# Shaping a nanobody against LprC

How can a few protein loops hold a surface where greasy and charged groups lie side by side? On the mycobacterial lipoprotein LprC, exposed aromatic and aliphatic side chains sit among glutamates, an arginine and open stretches of backbone. A binder must cover the nonpolar parts while leaving polar groups with partners or access to water.

The target sequence: MTTDILAKTVGADPLDIQSTFVGAICRWQAANPAGLIDITRFWFEQGSLANERKVAEGLKYQIESRSIAGVQSIVMRPNDPNGSCGVASDAAGVVGWWVNPQAPGIDACAQAIKLMELTLSTNS

The starting nanobody: QVQLVESGGGLVQPGGRLRLSCAASGFTARILAMQWYRQSPGTERELVAAILLYEPYTDYGDSVKGRFTISRDNAKTTVYLEMNSLKPEDTATYYCSAIDPLGTYWGRGTQVTVSS

In silico complex, binder last:
């Protein structure tokens, strides 16, 4: 996932994206006219979709099963006022994308799903 | 509220050792990674060590490799930094940082001073 593709997906200027990487965790903060958006990708090679569902259940997130690019996935909503959304997919362990807007009005689930589609299509 | 509380800093002689702790509380999402940064006056924060909480991964700044060890206790949501063979150049404020899917968080820092 390049900075340019990430910026286009979430409606941000690539020059206004800051990034941090910790092993398999990538974090971006993007700025657009609606405000800041925090974006996280993780890939746990020894993880599982079942474990991600269990963690989300313990956190009382709303969970929806979905197929994304032909891959078994879940969509997770923590029910925060700005509409943060996460997606986890069963791909060589587990891959996750989270979109956390700092203001309401962004469809974070649509953005997280699009980022996952791009990830799964590129790596397939 | 999200809190990261560092402890264990202090004054130590060169060649000495210290153990820093960072306790995390108030998180409403799973913490994925925790990190130690340090900063001296007039400089930018620099990475000291990083650990993933759910994968076997650690990373270290070049100047501390072989001397510092990061570890975790997931039952307490706490990370540690064992600092050995301390040098005057290690004098800094040490900050704990945590990453969850919703944000990046910082503690208030703990002072480490290495002086004769």
């Amino acid at each position: 996932m390049t900075t340019d593709i990430l910026a286009k997906t979430v409606g941000a200027d690539p020059l206004d994206i800051q990034s941090t990487f910790v092993g398999a965790i990538c974090r971006w903060q993007a700025a657009n006219p609606a405000g800041l958006i925090d974006i996280t990708r993780f890939w746990f090679e020894q993880g599982s979709l079942a474990n991600e569902r269990k963690v989300a259940e313990g956190l009382k997130y709303q969970i929806e099963s979905r197929s994304i690019a032909g891959v078994q996935s879940i969509v997770m909503r923590p029910n925060d006022p700005n509409g943060s959304c996460g997606v986890a997919s069963d791909a060589a362990g587990v891959v996750g994308w989270w979109v956390n807007p700092q203001a309401p009005g962004i469809d974070a689930c649509a953005q997280a799903i699009k980022l996952m589609e791009l990830t799964l299509s590129t790596n397939s | 509220q999200v809190q990261l509380v560092e402890s264990g800093g202090g004054l130590v002689q060169p060649g000495g050792r210290l153990r820093l702790s960072c306790a995390a509380s108030g998180f409403t999402a799973r913490i994925l990674a925790m990190q130690w940064y340090r900063q001296s006056p007039g400089t930018e924060r620099e990475l000291v060590a990083a650990i993933l909480l759910y994968e076997p991964y650690t990373d270290y700044g070049d100047s501390v490799k072989g001397r510092f060890t990061i570890s975790r206790d997931n039952a307490k949501t706490t990370v540690y930094l064992e600092m050995n063979s301390l040098k005057p150049e290690d004098t800094a404020t040490y900050y704990c940082s945590a990453i969850d899917p919703l944000g990046t968080y910082w503690g208030r820092g703990t002072q480490v001073t290495v002086s004769s």

Residues are numbered sequentially along each chain, not by an antibody scheme. All structures and effects on binding here are computed predictions, with no laboratory measurement behind them. Each variant is made from, and compared with, the best design so far, called the reference. Substitutions always belong to the binder.

## The three loops and their footing

Consider R30Y with L102T. Does the pair raise, lower or preserve predicted binding? It lowers it greatly. In the reference, R30 in CDR1 forms a salt bridge with target E52, while L102 in CDR3 rests against target W98 and N100. Tyrosine gives up the charge and threonine some nonpolar surface, but the variant has no reliable pose, and neither can be blamed alone.

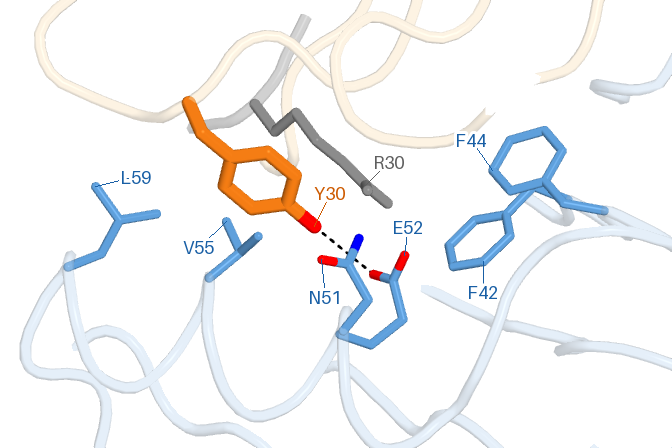
R30Y near target E52, V55 and L59, with the old side chain gray, the new one orange and target residues blue. The close-ups each come from a single predicted structure, whose polar contacts are dashed; the discussion ignores those that don't recur across predictions.

If R30Y and L52K were the only differences from the reference, would predicted binding stay the same? No, it would fall steeply. The binder's L52, in CDR2, covers target V22 and I25. Lysine may be costly to bury there, and R30's charge is gone too, but the pose is too uncertain to show what happens.

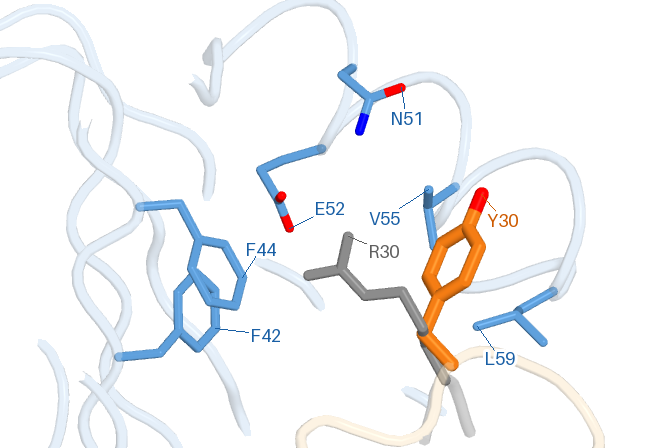
R30Y near target E52 and V55, with the variant laid onto the earlier design's pose.

Could L102I cost the binder some grip? Yes, the modelled grip loosens. Isoleucine still touches target W98 and N100 and keeps the backbone hydrogen bond to N100, so the contacts leave the loss unexplained. Branching close to the backbone may fit less well.

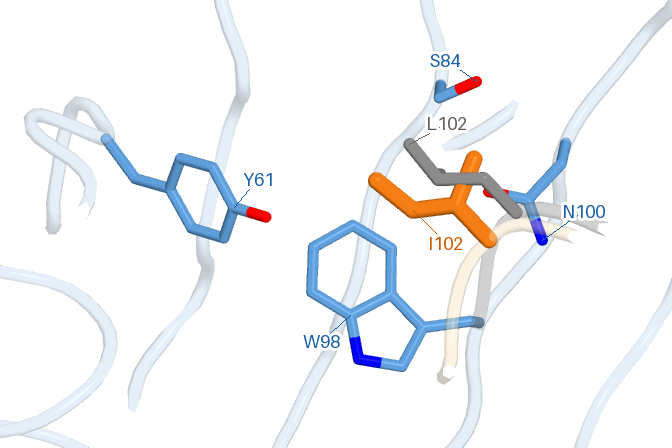
L102I beside target W98 and N100.

Do Q35Y and E55F make a better or a worse binder? A far worse one, by prediction. The binder's Q35 touches target V22, and its E55 lies against target F44 while hydrogen-bonding to the backbone of target E45. Phenylalanine cannot make that side-chain bond, and the rings add bulk, though no trustworthy pose emerges to test either explanation.

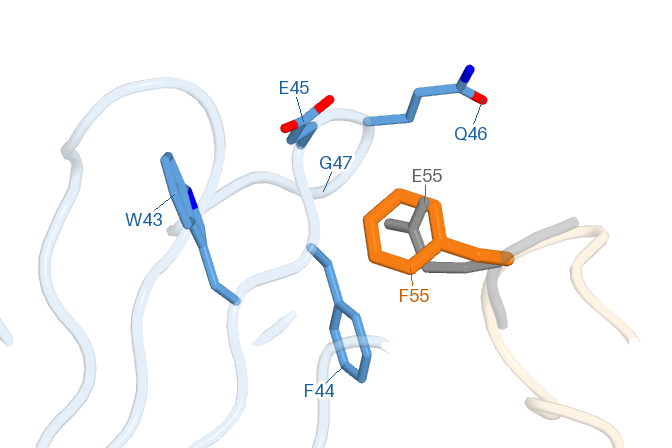
E55F near target F44, E45 and Q46, with the variant laid onto the earlier design's pose.

## CDR3 and the target's strands

Consider D100T. Does it raise, lower or preserve predicted binding? It raises it, and this variant becomes the reference. Either residue at this CDR3 position makes a backbone hydrogen bond to target R27. Elsewhere, binder L102 reaches target P78 and binder A33 leaves target V22. These shifts do not clearly explain the gain; neutral threonine may simply be easier to shield from water.

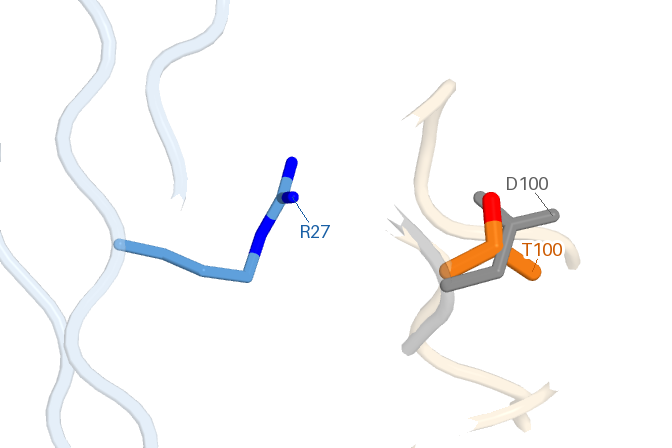
D100T beside target R27.

With E55K and L102F as the only differences, would predicted binding hold steady? No, it would drop sharply. Lysine reverses a binder charge beside target F44, and phenylalanine puts a rigid ring where leucine meets target P78, W98 and N100. The variant cannot be placed with confidence, so the cause stays open.

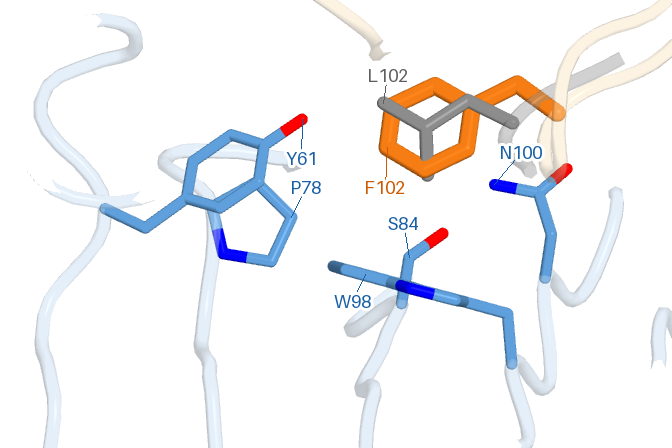
L102F near target P78, W98 and N100.

Could A50I with P101Q weaken the hold? Yes, the computed hold weakens. Isoleucine turns alanine's faint brush with target V22 into real packing, and glutamine touches target W98 as proline does. Binder L52 and Y54 also gain contacts, but T100 loses its backbone bond to target R27. Proline may help hold CDR3 in shape, although its role is not isolated.

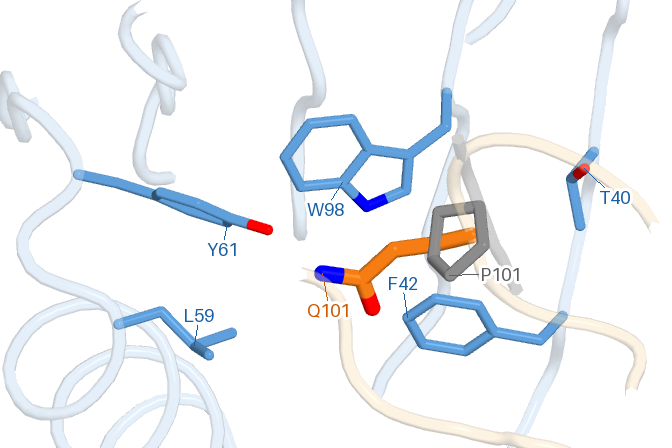
P101Q near target T40, F42 and W98.

Is the binder better or worse with L32P and L102A? It is predicted to be much worse, with no dependable pose. Binder L32, in CDR1, covers target I25 and F44. Proline shortens that reach and constrains the backbone, while alanine removes most of the side chain that meets target W98. Both plausibly strip away nonpolar contact.

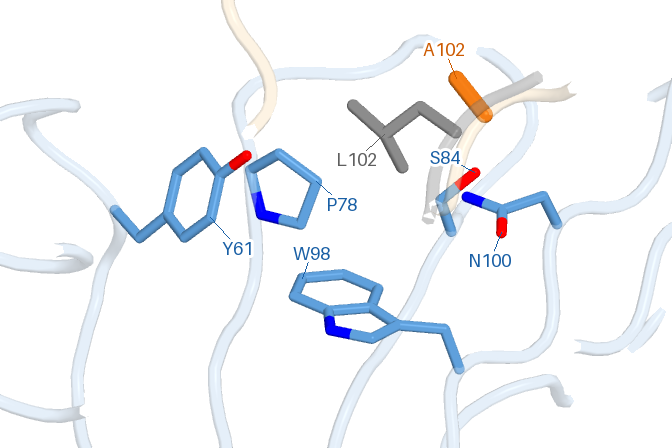
L102A near target P78, W98 and N100.

## The nonpolar patch and its rim

Consider L52F with E55Y. Does predicted binding rise, fall or stay level? It falls a long way. These CDR2 positions face target V22, I25 and F44. Aromatic rings might seem natural partners, yet together they may crowd the loop. That remains a guess, since the prediction settles on no convincing pose.

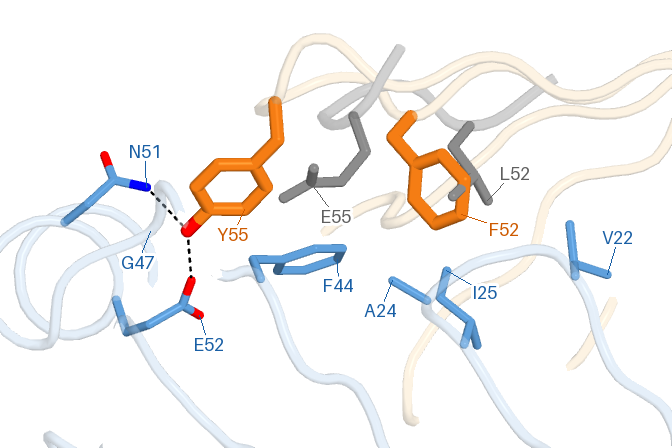
E55Y and L52F near target V22, I25 and F44.

If only L52I and P101E differed, would predicted binding remain the same? Yes, roughly. Isoleucine extends leucine's contacts to target G23 and F44. Glutamate hydrogen-bonds to target Y61 and W98, but sits near the like charge of target E52. Binder T28, T100 and L102 lose backbone bonds, so gains and losses may cancel.

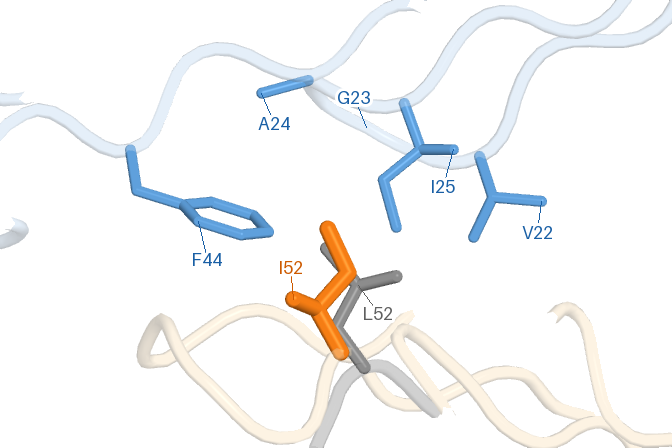
L52I among target V22, G23, I25 and F44.

Could R30Y with T100D cost some grip? Yes, the modelled grip loosens greatly. Tyrosine lies against target E52, V55 and L59, but offers E52 a neutral hydrogen bond in place of a salt bridge, and binder T28 loses its backbone bond to target Y61. Aspartate keeps the bond to target R27 while undoing the earlier gain. Every R30Y variant so far fares badly, which suggests the charge matters, though each carries a second substitution.

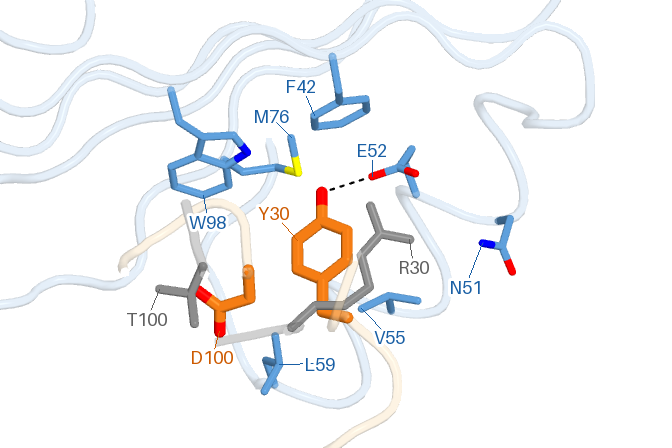
R30Y and T100D, with target E52, V55, L59 and W98 among the residues drawn.

Does L32W yield a better or a worse binder? A worse one, as computed. Tryptophan keeps leucine's contacts with target I25 and F44 and adds T40, F42 and W98. However, binder L52 loses target I25, and the backbone bond to target N100 passes from binder L102 to P101. The large ring appears to displace its neighbours.

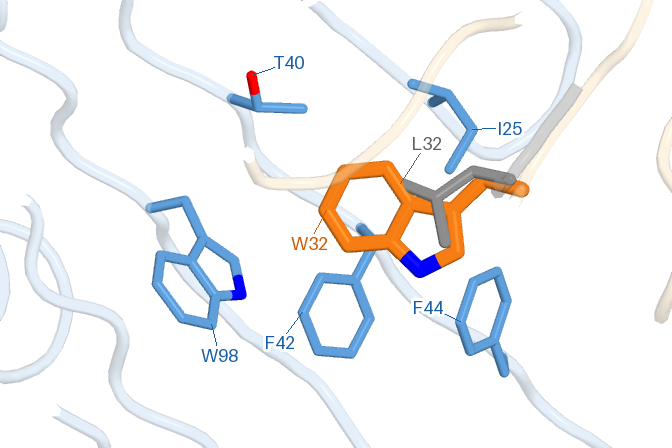
L32W among target I25, T40, F42, F44 and W98.

Consider L102I, now alongside T100. Does it raise, lower or preserve predicted binding? It lowers it again. Isoleucine keeps target W98 and N100 but misses P78. Since the same substitution also fares worse when no such contact is lost, P78 is unlikely to be the whole explanation.

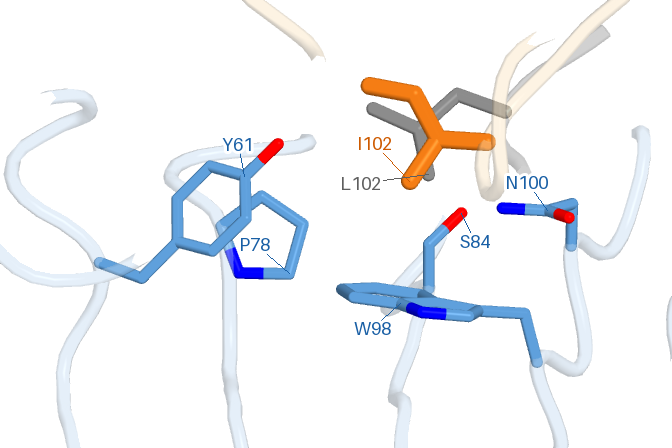
L102I near target P78, W98 and N100.

## The CDR2 turn and the flanking loops

If L52E and Y54G were the only differences, would predicted binding be unchanged? No, it would increase, and both substitutions enter the reference. The new glutamate trades target V22 and I25 for A24 and F44, hydrogen-bonding to the A24 backbone. Y54 has no steady target contact, whereas glycine grazes target F44, Q46, G47, N51 and E52. Binder E55 gains target Q46 and R30 gains a backbone bond to target Y61, although Y57 and L102 lose contacts. Removing the ring may let the loop settle closer, but the credit cannot be divided.

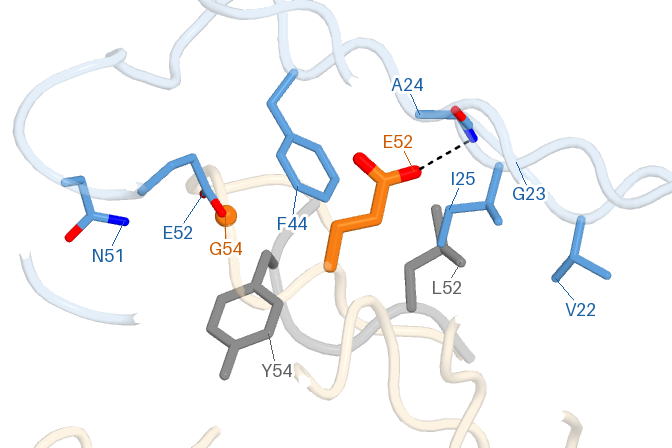
L52E and Y54G near target A24, I25, F44, N51 and E52.

Could E52L with L102Y loosen the binder's grip? No, the predicted grip tightens, and this variant becomes the reference. The restored leucine gives up the bond to target A24 and nestles against F21, I25 and F44. Binder A33, A50 and Y57 also gather around target F21. Tyrosine keeps the contact with target N100 and adds hydrogen bonds to target D80 and S84, which a leucine side chain cannot make. Either substitution, or both, may supply the gain.

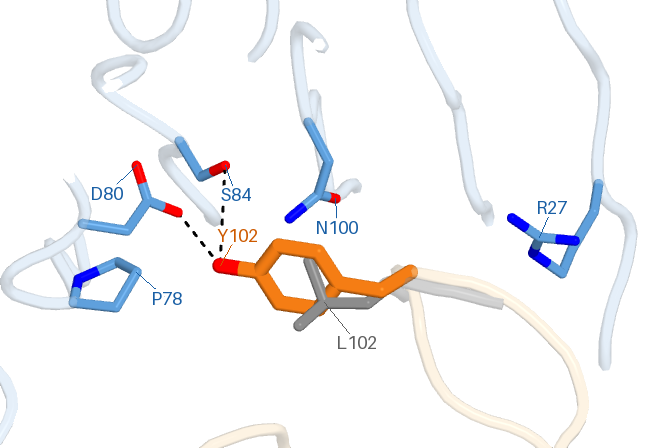
L102Y near target D80, S84 and N100.

Do R30Q and G54S make the binder better or worse? Worse, in the prediction. Glutamine still touches target V55, but reduces the salt bridge with target E52 to a hydrogen bond and loses the backbone bond to target Y61. Serine presses on target F44 where glycine only skims it, and binder A33, A50 and L52 lose target F21. Lost charge and a shifted CDR2 are both plausible causes.

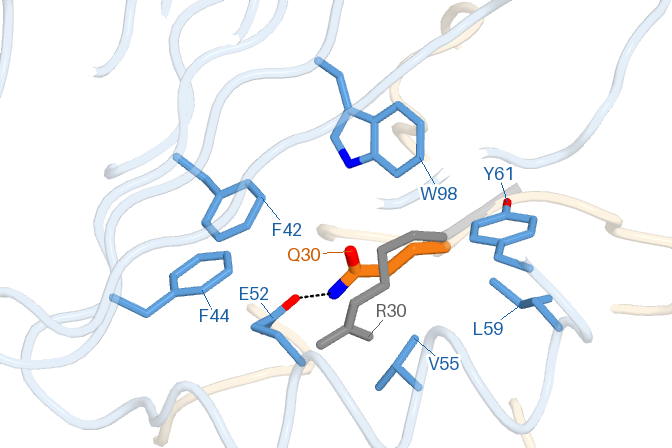
R30Q near target E52, V55 and Y61.

## What this surface asks of a binder

The best design carries Y54G, D100T and L102Y. It has a confident modelled interface and is predicted to bind far better than the start.

Its sequence: QVQLVESGGGLVQPGGRLRLSCAASGFTARILAMQWYRQSPGTERELVAAILLGEPYTDYGDSVKGRFTISRDNAKTTVYLEMNSLKPEDTATYYCSAITPYGTYWGRGTQVTVSS

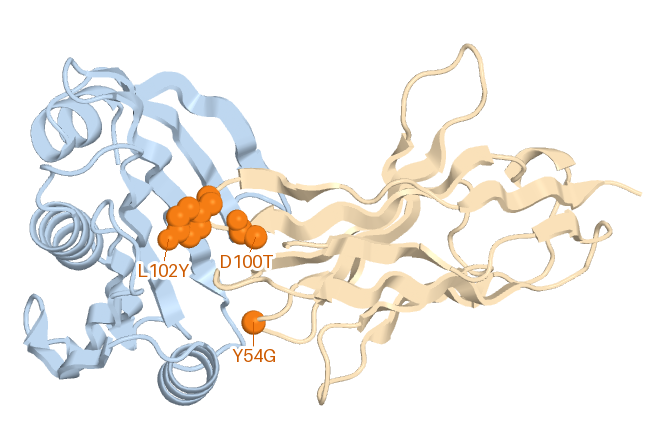
The final complex, with the target pale blue, the binder pale orange and side chains that differ from the start as orange spheres.

The predictions favor medium-sized aliphatic side chains at binder positions 32 and 52, covering target I25 and F44, with neighbouring residues enclosing target F21. Position 52 has some latitude, as isoleucine and glutamate are each tolerated alongside another substitution. Around this patch, the favored design has arginine at 30 for target E52, a compact glycine at 54, and glutamate at 55 for the backbone of target E45 and Q46.

In CDR3, the predictions favor threonine over aspartate at 100, the only gain isolated by a single substitution. Binder T100 and P101 bond through their backbone to target R27, the proline rests on target W98, and tyrosine at 102 reaches target D80 and S84.

They disfavor tryptophan at 32 and isoleucine at 102 and, on the weaker evidence of paired substitutions, losing the charge at 30 or replacing the glutamate at 55. Extra contacts appear to help only when the neighbouring residues can keep a good fit.